Biochemist: The target is a PAAR repeat-containing protein from the Burkholderia cepacia complex: MKRPICVGDATTHGGVVKTASSTFDLDGRKVALLHDVVSCPEHGDNPIMECGEGYSEGGRKWVVHRCRTRCGSQVIASSTGMKIA

The starting nanobody, numbered sequentially, is: DVQLVESGGGSVQAGGSLRLSCAASGKTDDLLAMGWFRQAPGKEREGVAAGYIFGTRRYYADSVKGRFTVSLDNAENTVYLQMNSLKPEDTALYYCAASDRPFGRLLSPTFYNYWGQGTQVTVSS

In silico complex, binder last:
């Protein structure tokens, strides 16, 4: 099961996820959908071009760990989620 | 289709502890939230503890805060309820629940579309 991507998550090119168009809030950060924007220090702002299975909103599926962006980077989910308390 | 199986219920004296487990199986890829509910005789089913599978925030009924801890293992689609400092008023049938919805009040039963059959917890004085 791949983890969803939220605004603020990093890219493999040193950028971050800048937009999250969904209404799904995980711990105060919105989940990104297909074509949401990342920053990239080398290539400028560009869209996420891949998505995962599962949640969708208005026909746009959520973005999950290691989805690729137009510039070739991958989005990396932060270490959020289940913890044994 | 999702199946939920609870375990860990039983009888314990007041002040004791129990740990409940709930394993989800079937088409679990769409699940977004899991939680625990309870129903005592003559009372409405109430939310106890819940959270989004991929989130870290956990939600608790006021009556159990500081005593109960919910944890979710998204790799196993399993939710646990650690119940400490148990009181006789915690006696109830405890249900595991799961939801594939992104919005709702996580302690509301109407948010959940999958339910287990329940496990009895009995706390004697």
């Amino acid at each position: 099961m791949k983890r969803p991507i939220c605004v603020g998550d990093a890219t493999t090119h040193g950028g971050v996820v800048k937009t999250a168009s969904s209404t799904f809030d995980l711990d105060g950060r919105k989940v990104a959908l297909l074509h949401d924007v990342v920053s990239c220090p080398e290539h400028g702002d560009n869209p996420i071009m891949e998505c995962g299975e599962g949640y969708s909103e208005g026909g746009r599926k959520w973005v999950v760990h290691r989805c690729r962006t137009r510039c070739g980077s991958q989005v990396i989910a932060s270490s959020t989620g289940m913890k044994i308390a | 289709d999702v199946q939920l199986v609870e375990s860990g219920g039983g009888s314990v004296q007041a002040g004791g502890s129990l740990r409940l487990s709930c394993a989800a199986s079937g088409k679990t890829d769409d699940l977004l939230a899991m939680g625990w509910f309870r129903q005592a005789p003559g009372k409405e089913r109430e939310g106890v503890a819940a959270g989004y599978i991929f989130g870290t925030r956990r939600y608790y009924a006021d009556s159990v805060k500081g005593r109960f801890t919910v944890s979710l293992d998204n790799a196993e689609n399993t939710v646990y309820l650690q119940m400490n400092s148990l009181k006789p008023e915690d006696t109830a049938l405890y249900y595991c629940a799961a939801s594939d919805r992104p919005f709702g009040r996580l302690l509301s039963p109407t948010f959940y579309n999958y339910w287990g059959q329940g496990t009895q917890v009995t706390v004697s004085s």

Structural biologist: All structures and outcomes here are computed predictions, untested by experiment.

Biochemist: What does D29M/T56I do in the first trial?

Structural biologist: It is predicted to strengthen binding and becomes the incumbent. In CDR1, Asp29 has no steady partner, whereas Met29 rests against target Glu53. In CDR2, Ile56 keeps threonine's backbone hydrogen bond to target Asp27 but loses a second bond there and the contact with target Thr80. Either substitution could be responsible.

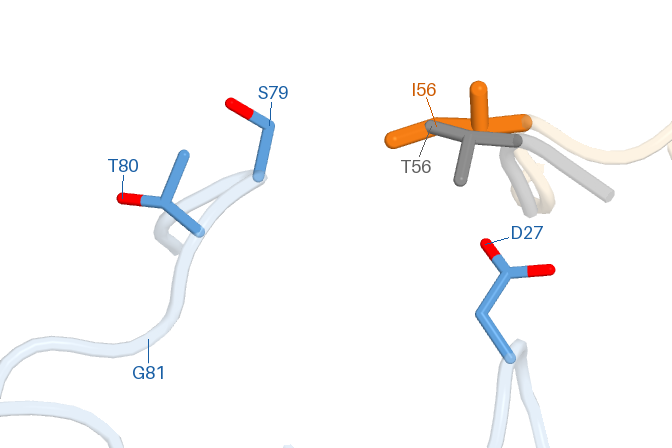
T56I near target Asp27 and Thr80, with the old side chain gray, the new orange and target residues blue. In every panel, a dashed line is a polar contact in that particular model; the text goes by what most predictions agree on, which may be fewer bonds.

Biochemist: And M29Y/G55L?

Structural biologist: A large predicted loss, with no reliable pose. Binder Gly55 grazes target Leu26 and Asp27, so leucine may not fit, though replacing binder Met29 could also matter.

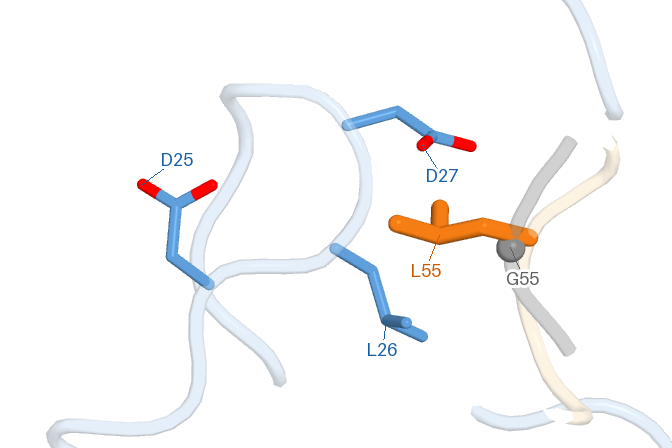
G55L overlaid on the earlier pose, beside target Leu26 and Asp27.

Biochemist: What about F54W/P102Y?

Structural biologist: It is predicted to bind far more weakly, and its placement is uncertain. Binder Phe54 nestles among target Met1, Arg3, Pro4 and Trp62, while Pro102 in CDR3 lies against target Phe24 and Tyr55. Larger rings may crowd either site.

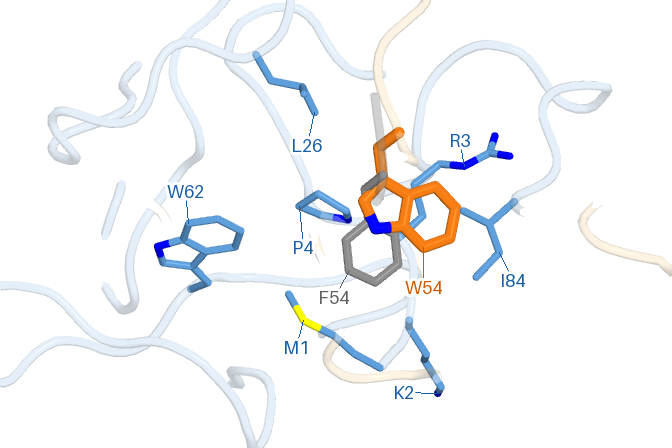
F54W among target Met1, Arg3, Pro4 and Trp62.

Biochemist: F103N?

Structural biologist: That is predicted to boost binding, and it is kept. Binder Phe103 only brushes target Thr23, whereas Asn103 hydrogen-bonds to the backbone of target Thr23 and Asp25. The pose shifts, bringing binder Arg57 against target Asp27. A small amide apparently suits this stretch of backbone better than a ring.

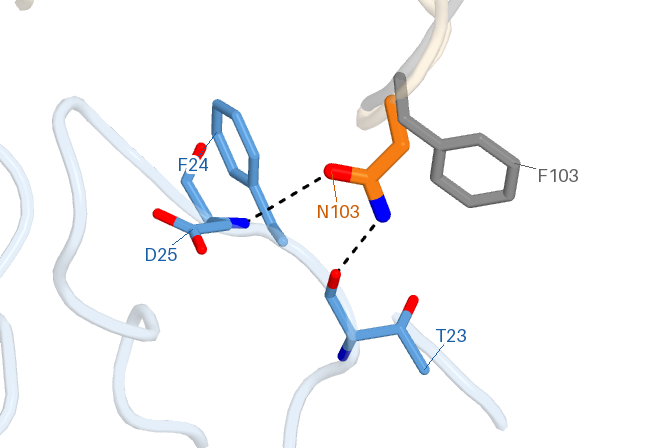
F103N beside target Thr23, Phe24 and Asp25.

Biochemist: How does I56A/R58L fare?

Structural biologist: It gives a predicted gain and becomes the incumbent. Ala56 retains the backbone bond to target Asp27, and Leu58 meets target Met82, where arginine had no stable contact. Binder Arg57 stops packing against Asp27, but new backbone-to-backbone bonds join binder Ile53 and Gly55 to Met82, and binder Phe54 to target Gly81. Together, the substitutions seem to let CDR2 settle closer.

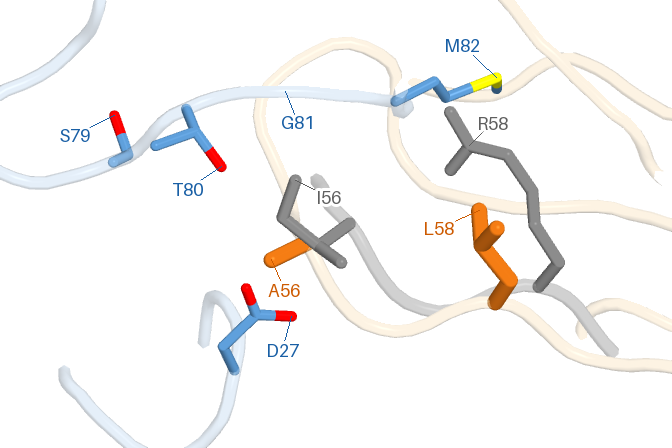
I56A and R58L near target Asp27, Gly81 and Met82.

Biochemist: And F54H/P102F?

Structural biologist: Predicted binding is much weaker, with no convincing pose. Histidine is more polar than the phenylalanine beside target Pro4 and Trp62, and Phe102 may be too bulky against target Phe24 and Tyr55. Their effects cannot be separated.

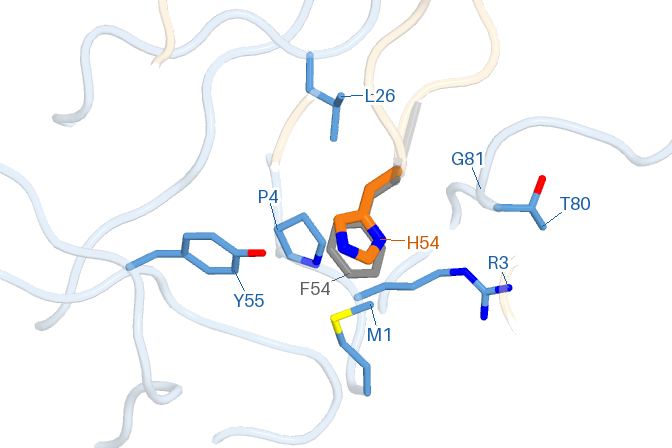
F54H near target Met1, Arg3 and Pro4.

Biochemist: What about P102R alone?

Structural biologist: It is predicted to weaken binding. Like proline, Arg102 lies against target Phe24 and Tyr55, and it adds hydrogen bonds to target Thr23 and Tyr55 and a salt bridge to target Glu57. Those contacts don't explain the result; perhaps immobilizing and desolvating arginine costs more than they repay.

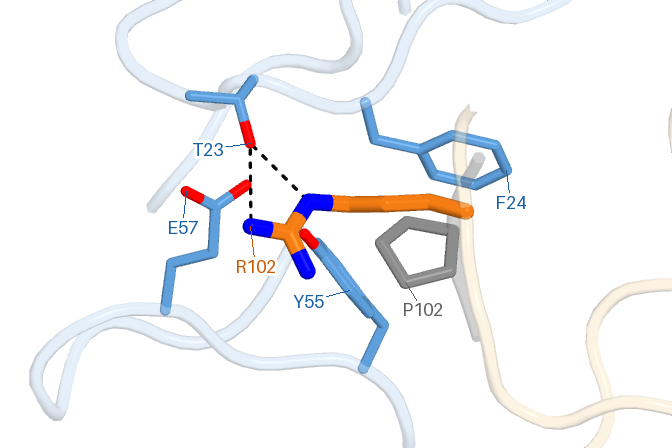
P102R with target Thr23, Phe24, Tyr55 and Glu57.

Biochemist: G51T/Y52G?

Structural biologist: The pair is predicted to diminish binding sharply, leaving no dependable pose. Binder Tyr52 covers target Phe24 and Leu26, which glycine cannot do. Binder Gly51 skims target Met82, so threonine might also crowd the loop.

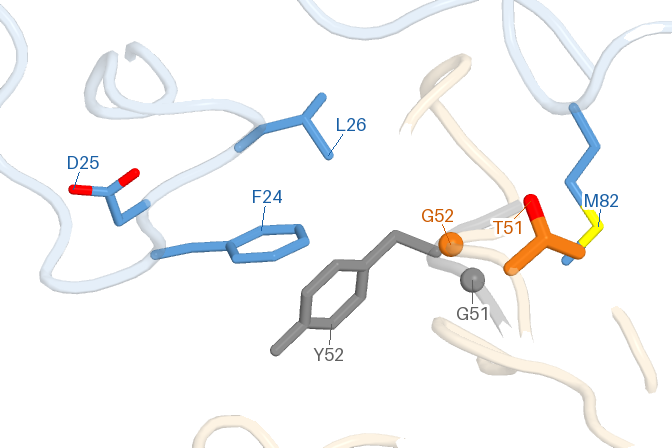
G51T and Y52G overlaid on the earlier pose, near target Phe24, Leu26 and Met82.

Biochemist: What happens with G55M/P102V?

Structural biologist: Another large predicted loss, without a trustworthy pose. Binder Gly55 bonds backbone-to-backbone with target Met82, an approach that a side chain could obstruct. Valine's effect against target Phe24 and Tyr55 remains unknown.

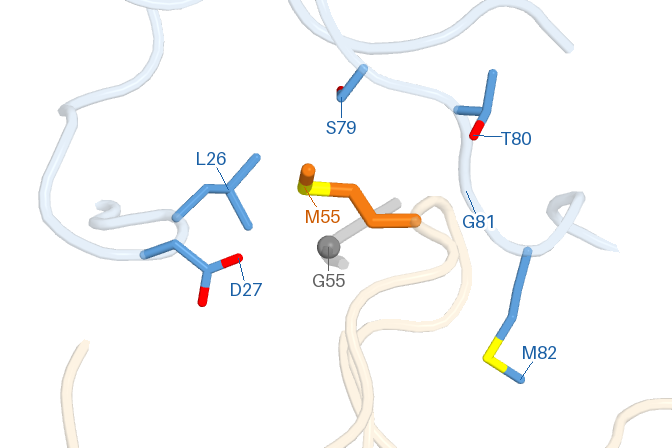
G55M near target Leu26, Asp27 and Met82.

Biochemist: And A56S/R57L?

Structural biologist: It is predicted to bind far more weakly, with the pose unresolved. Binder Ala56 and Arg57 both make backbone bonds to target Asp27. Losing a positive charge near that acid may hurt, but serine could contribute.

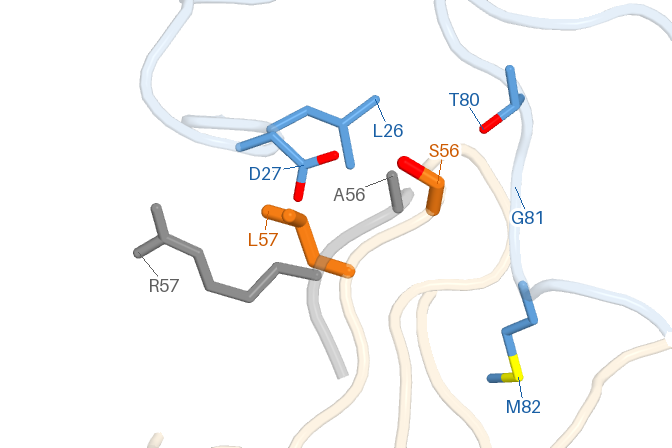
A56S and R57L overlaid on the earlier pose, near target Asp27.

Biochemist: L32A/A56Y/L58I?

Structural biologist: Predicted binding falls steeply, and no clear pose emerges. Alanine shortens binder Leu32, which touches target Phe24, Tyr55 and Trp62. Tyr56 adds bulk near target Asp27, and Ile58 reshapes the side chain facing target Met82. Any could be to blame.

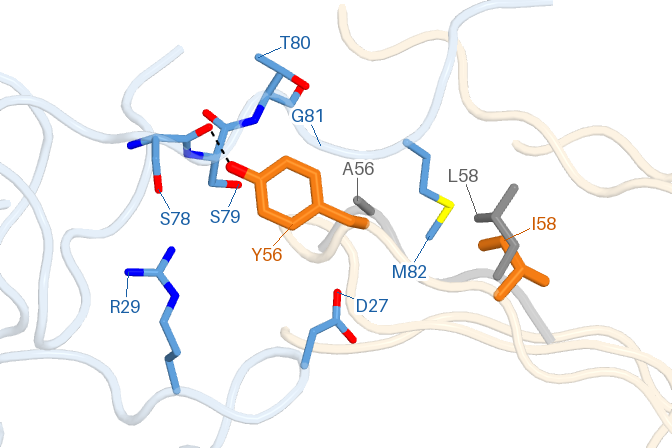
A56Y and L58I near target Asp27, Thr80 and Met82.

Biochemist: How about D30S/A56T?

Structural biologist: A predicted loss. Ser30 gives up aspartate's faint contact with target Gly54. Thr56 regains the second bond to target Asp27 and touches target Thr80 and Gly81, but binder Ile53 and Phe54 lose their backbone bonds to target Met82 and Gly81. Those bonds may be worth more than the added contacts.

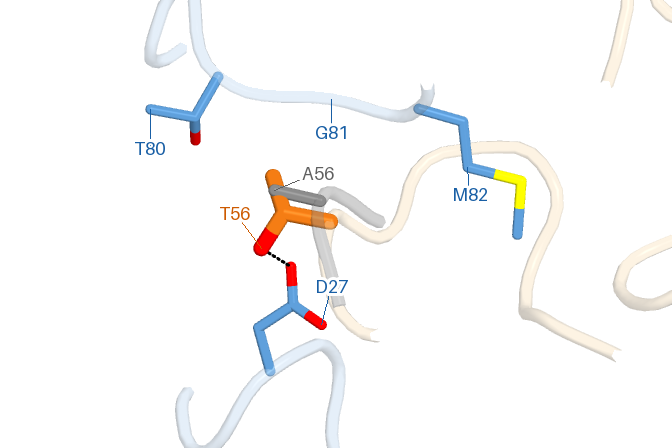
A56T beside target Asp27, Thr80 and Gly81.

Biochemist: D30A/G55D?

Structural biologist: It is predicted to weaken binding greatly. Ala30 has no steady partner. Asp55 touches target Leu26 and bonds to the backbone of target Asp27, but brings negative charge near target Asp25 and Asp27, suggesting repulsion. Binder Arg57 gains a salt bridge to Asp25 yet loses its backbone bond to Asp27, and binder Asn103 loses its bond to Asp25.

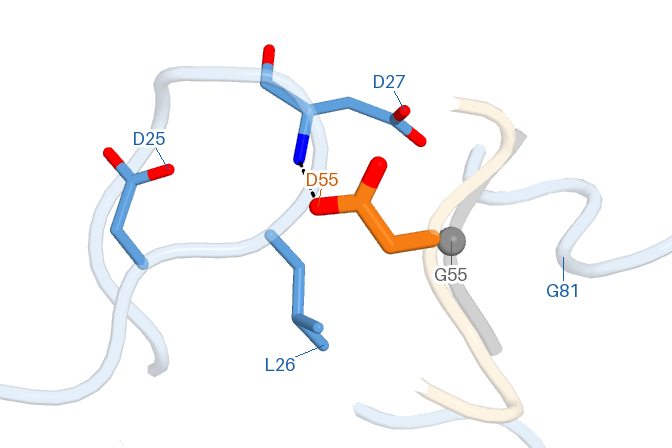
G55D near target Asp25, Leu26 and Asp27.

Biochemist: And A56L/N103Q?

Structural biologist: This one is predicted to bind more weakly. Leu56 keeps the bond to target Asp27 and reaches target Thr80, but binder Phe54 loses its bond to target Gly81. The longer Gln103 bonds to target Thr23 but no longer to Asp25. Either missing bond could matter.

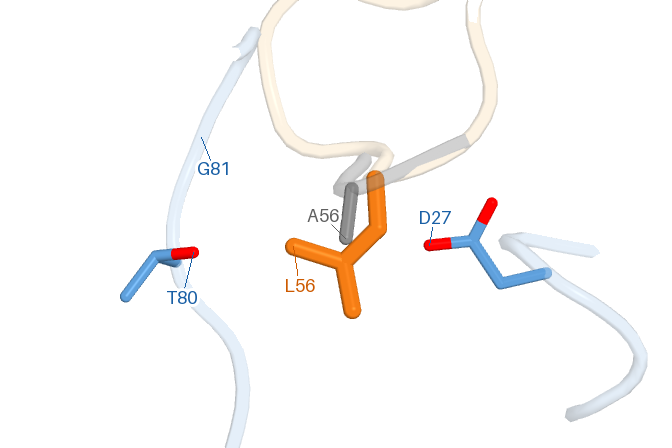
A56L beside target Asp27, Thr80 and Gly81.

Biochemist: What does D30Q/P102I/Y112W do?

Structural biologist: It is predicted to bind more tightly and becomes the incumbent. Gln30 rests on target Gly54, which aspartate scarcely reached. Ile102 takes over proline's contacts with target Phe24 and Tyr55, plausibly a good nonpolar match, and binder Phe54 adds target Lys2. Neither tyrosine nor tryptophan at binder position 112 steadily touches the target. No single substitution can be credited.

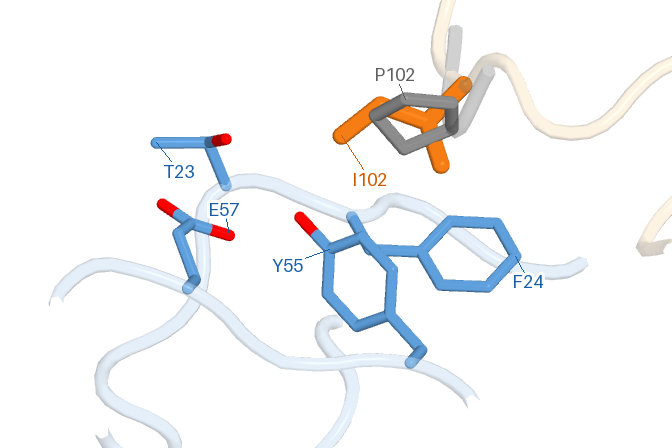
P102I beside target Phe24 and Tyr55.

Biochemist: Q30N/I53F?

Structural biologist: A large predicted loss. The shorter Asn30 hardly reaches target Gly54. Phe53 loses isoleucine's backbone bond to target Met82, and binder Phe54 and Gly55 lose theirs to target Gly81 and Met82. The ring may disturb the loop's shape.

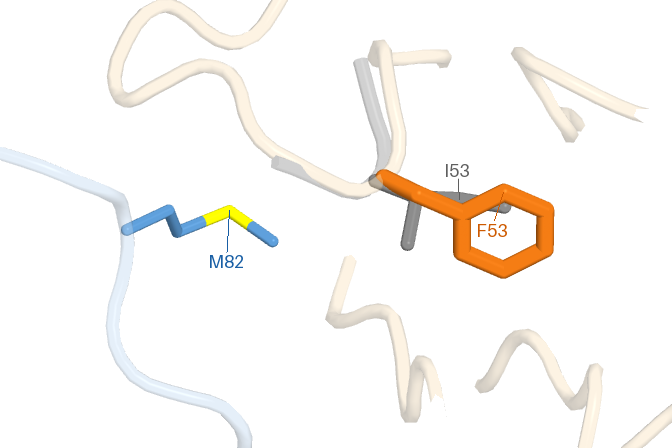
I53F near target Met82.

Biochemist: And L31R/R57K?

Structural biologist: It is predicted to diminish binding. Arg31 loses leucine's slight contact with target Met1, while Lys57 preserves the backbone bond to target Asp27. New contacts appear, including a backbone bond from binder Leu72 to target Ala85, but binder Leu32 leaves target Phe24, Tyr55 and Trp62, possibly because CDR1 rearranges.

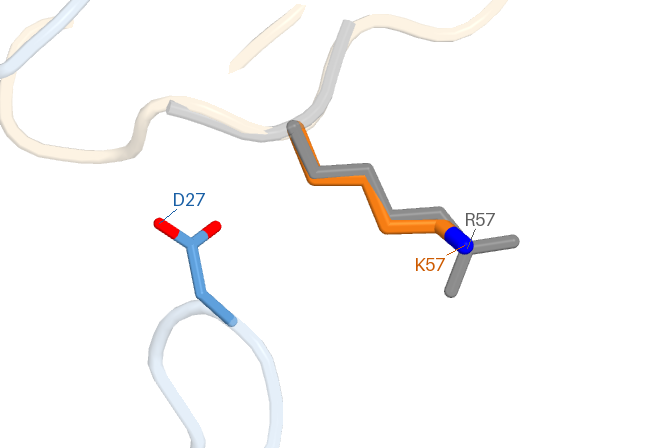
R57K beside target Asp27.

Biochemist: Which design is best overall?

Structural biologist: The incumbent, carrying D29M/D30Q/T56A/R58L/P102I/F103N/Y112W. It has a confidently modelled interface and is predicted to bind far more tightly than the start: DVQLVESGGGSVQAGGSLRLSCAASGKTMQLLAMGWFRQAPGKEREGVAAGYIFGARLYYADSVKGRFTVSLDNAENTVYLQMNSLKPEDTALYYCAASDRINGRLLSPTFWNYWGQGTQVTVSS

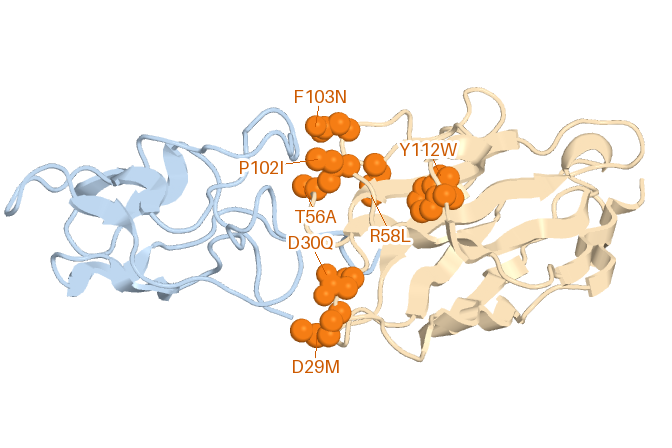
The final complex, with the target pale blue, the binder pale orange and side chains that differ from the start as orange spheres.

Biochemist: What does this target want from a binder?

Structural biologist: The predictions favor nonpolar cover and close backbone pairing. Binder Leu32, Tyr52 and Ile102 cover target Phe24 and its neighbors, while binder Phe54 sits between the target's N-terminus and Trp62. Binder Ile53, Phe54 and Gly55 pair with the backbone of target Gly81 and Met82, favoring glycine at 55, alanine at 56 and nonpolar Leu58 against Met82. Binder Ala56 and Arg57 hold target Asp27, and Asn103's short amide bridges the backbone of target Thr23 and Asp25. At the edge, uncharged binder Met29 and Gln30 touch target Met1 and Gly54.

The predictions disfavor arginine at binder position 102 and, less certainly because substitutions came together, aromatics there, bulk at 53, 55 or 56, replacing Phe54, trimming Leu32 or Tyr52, and negative charge near target Asp25 and Asp27.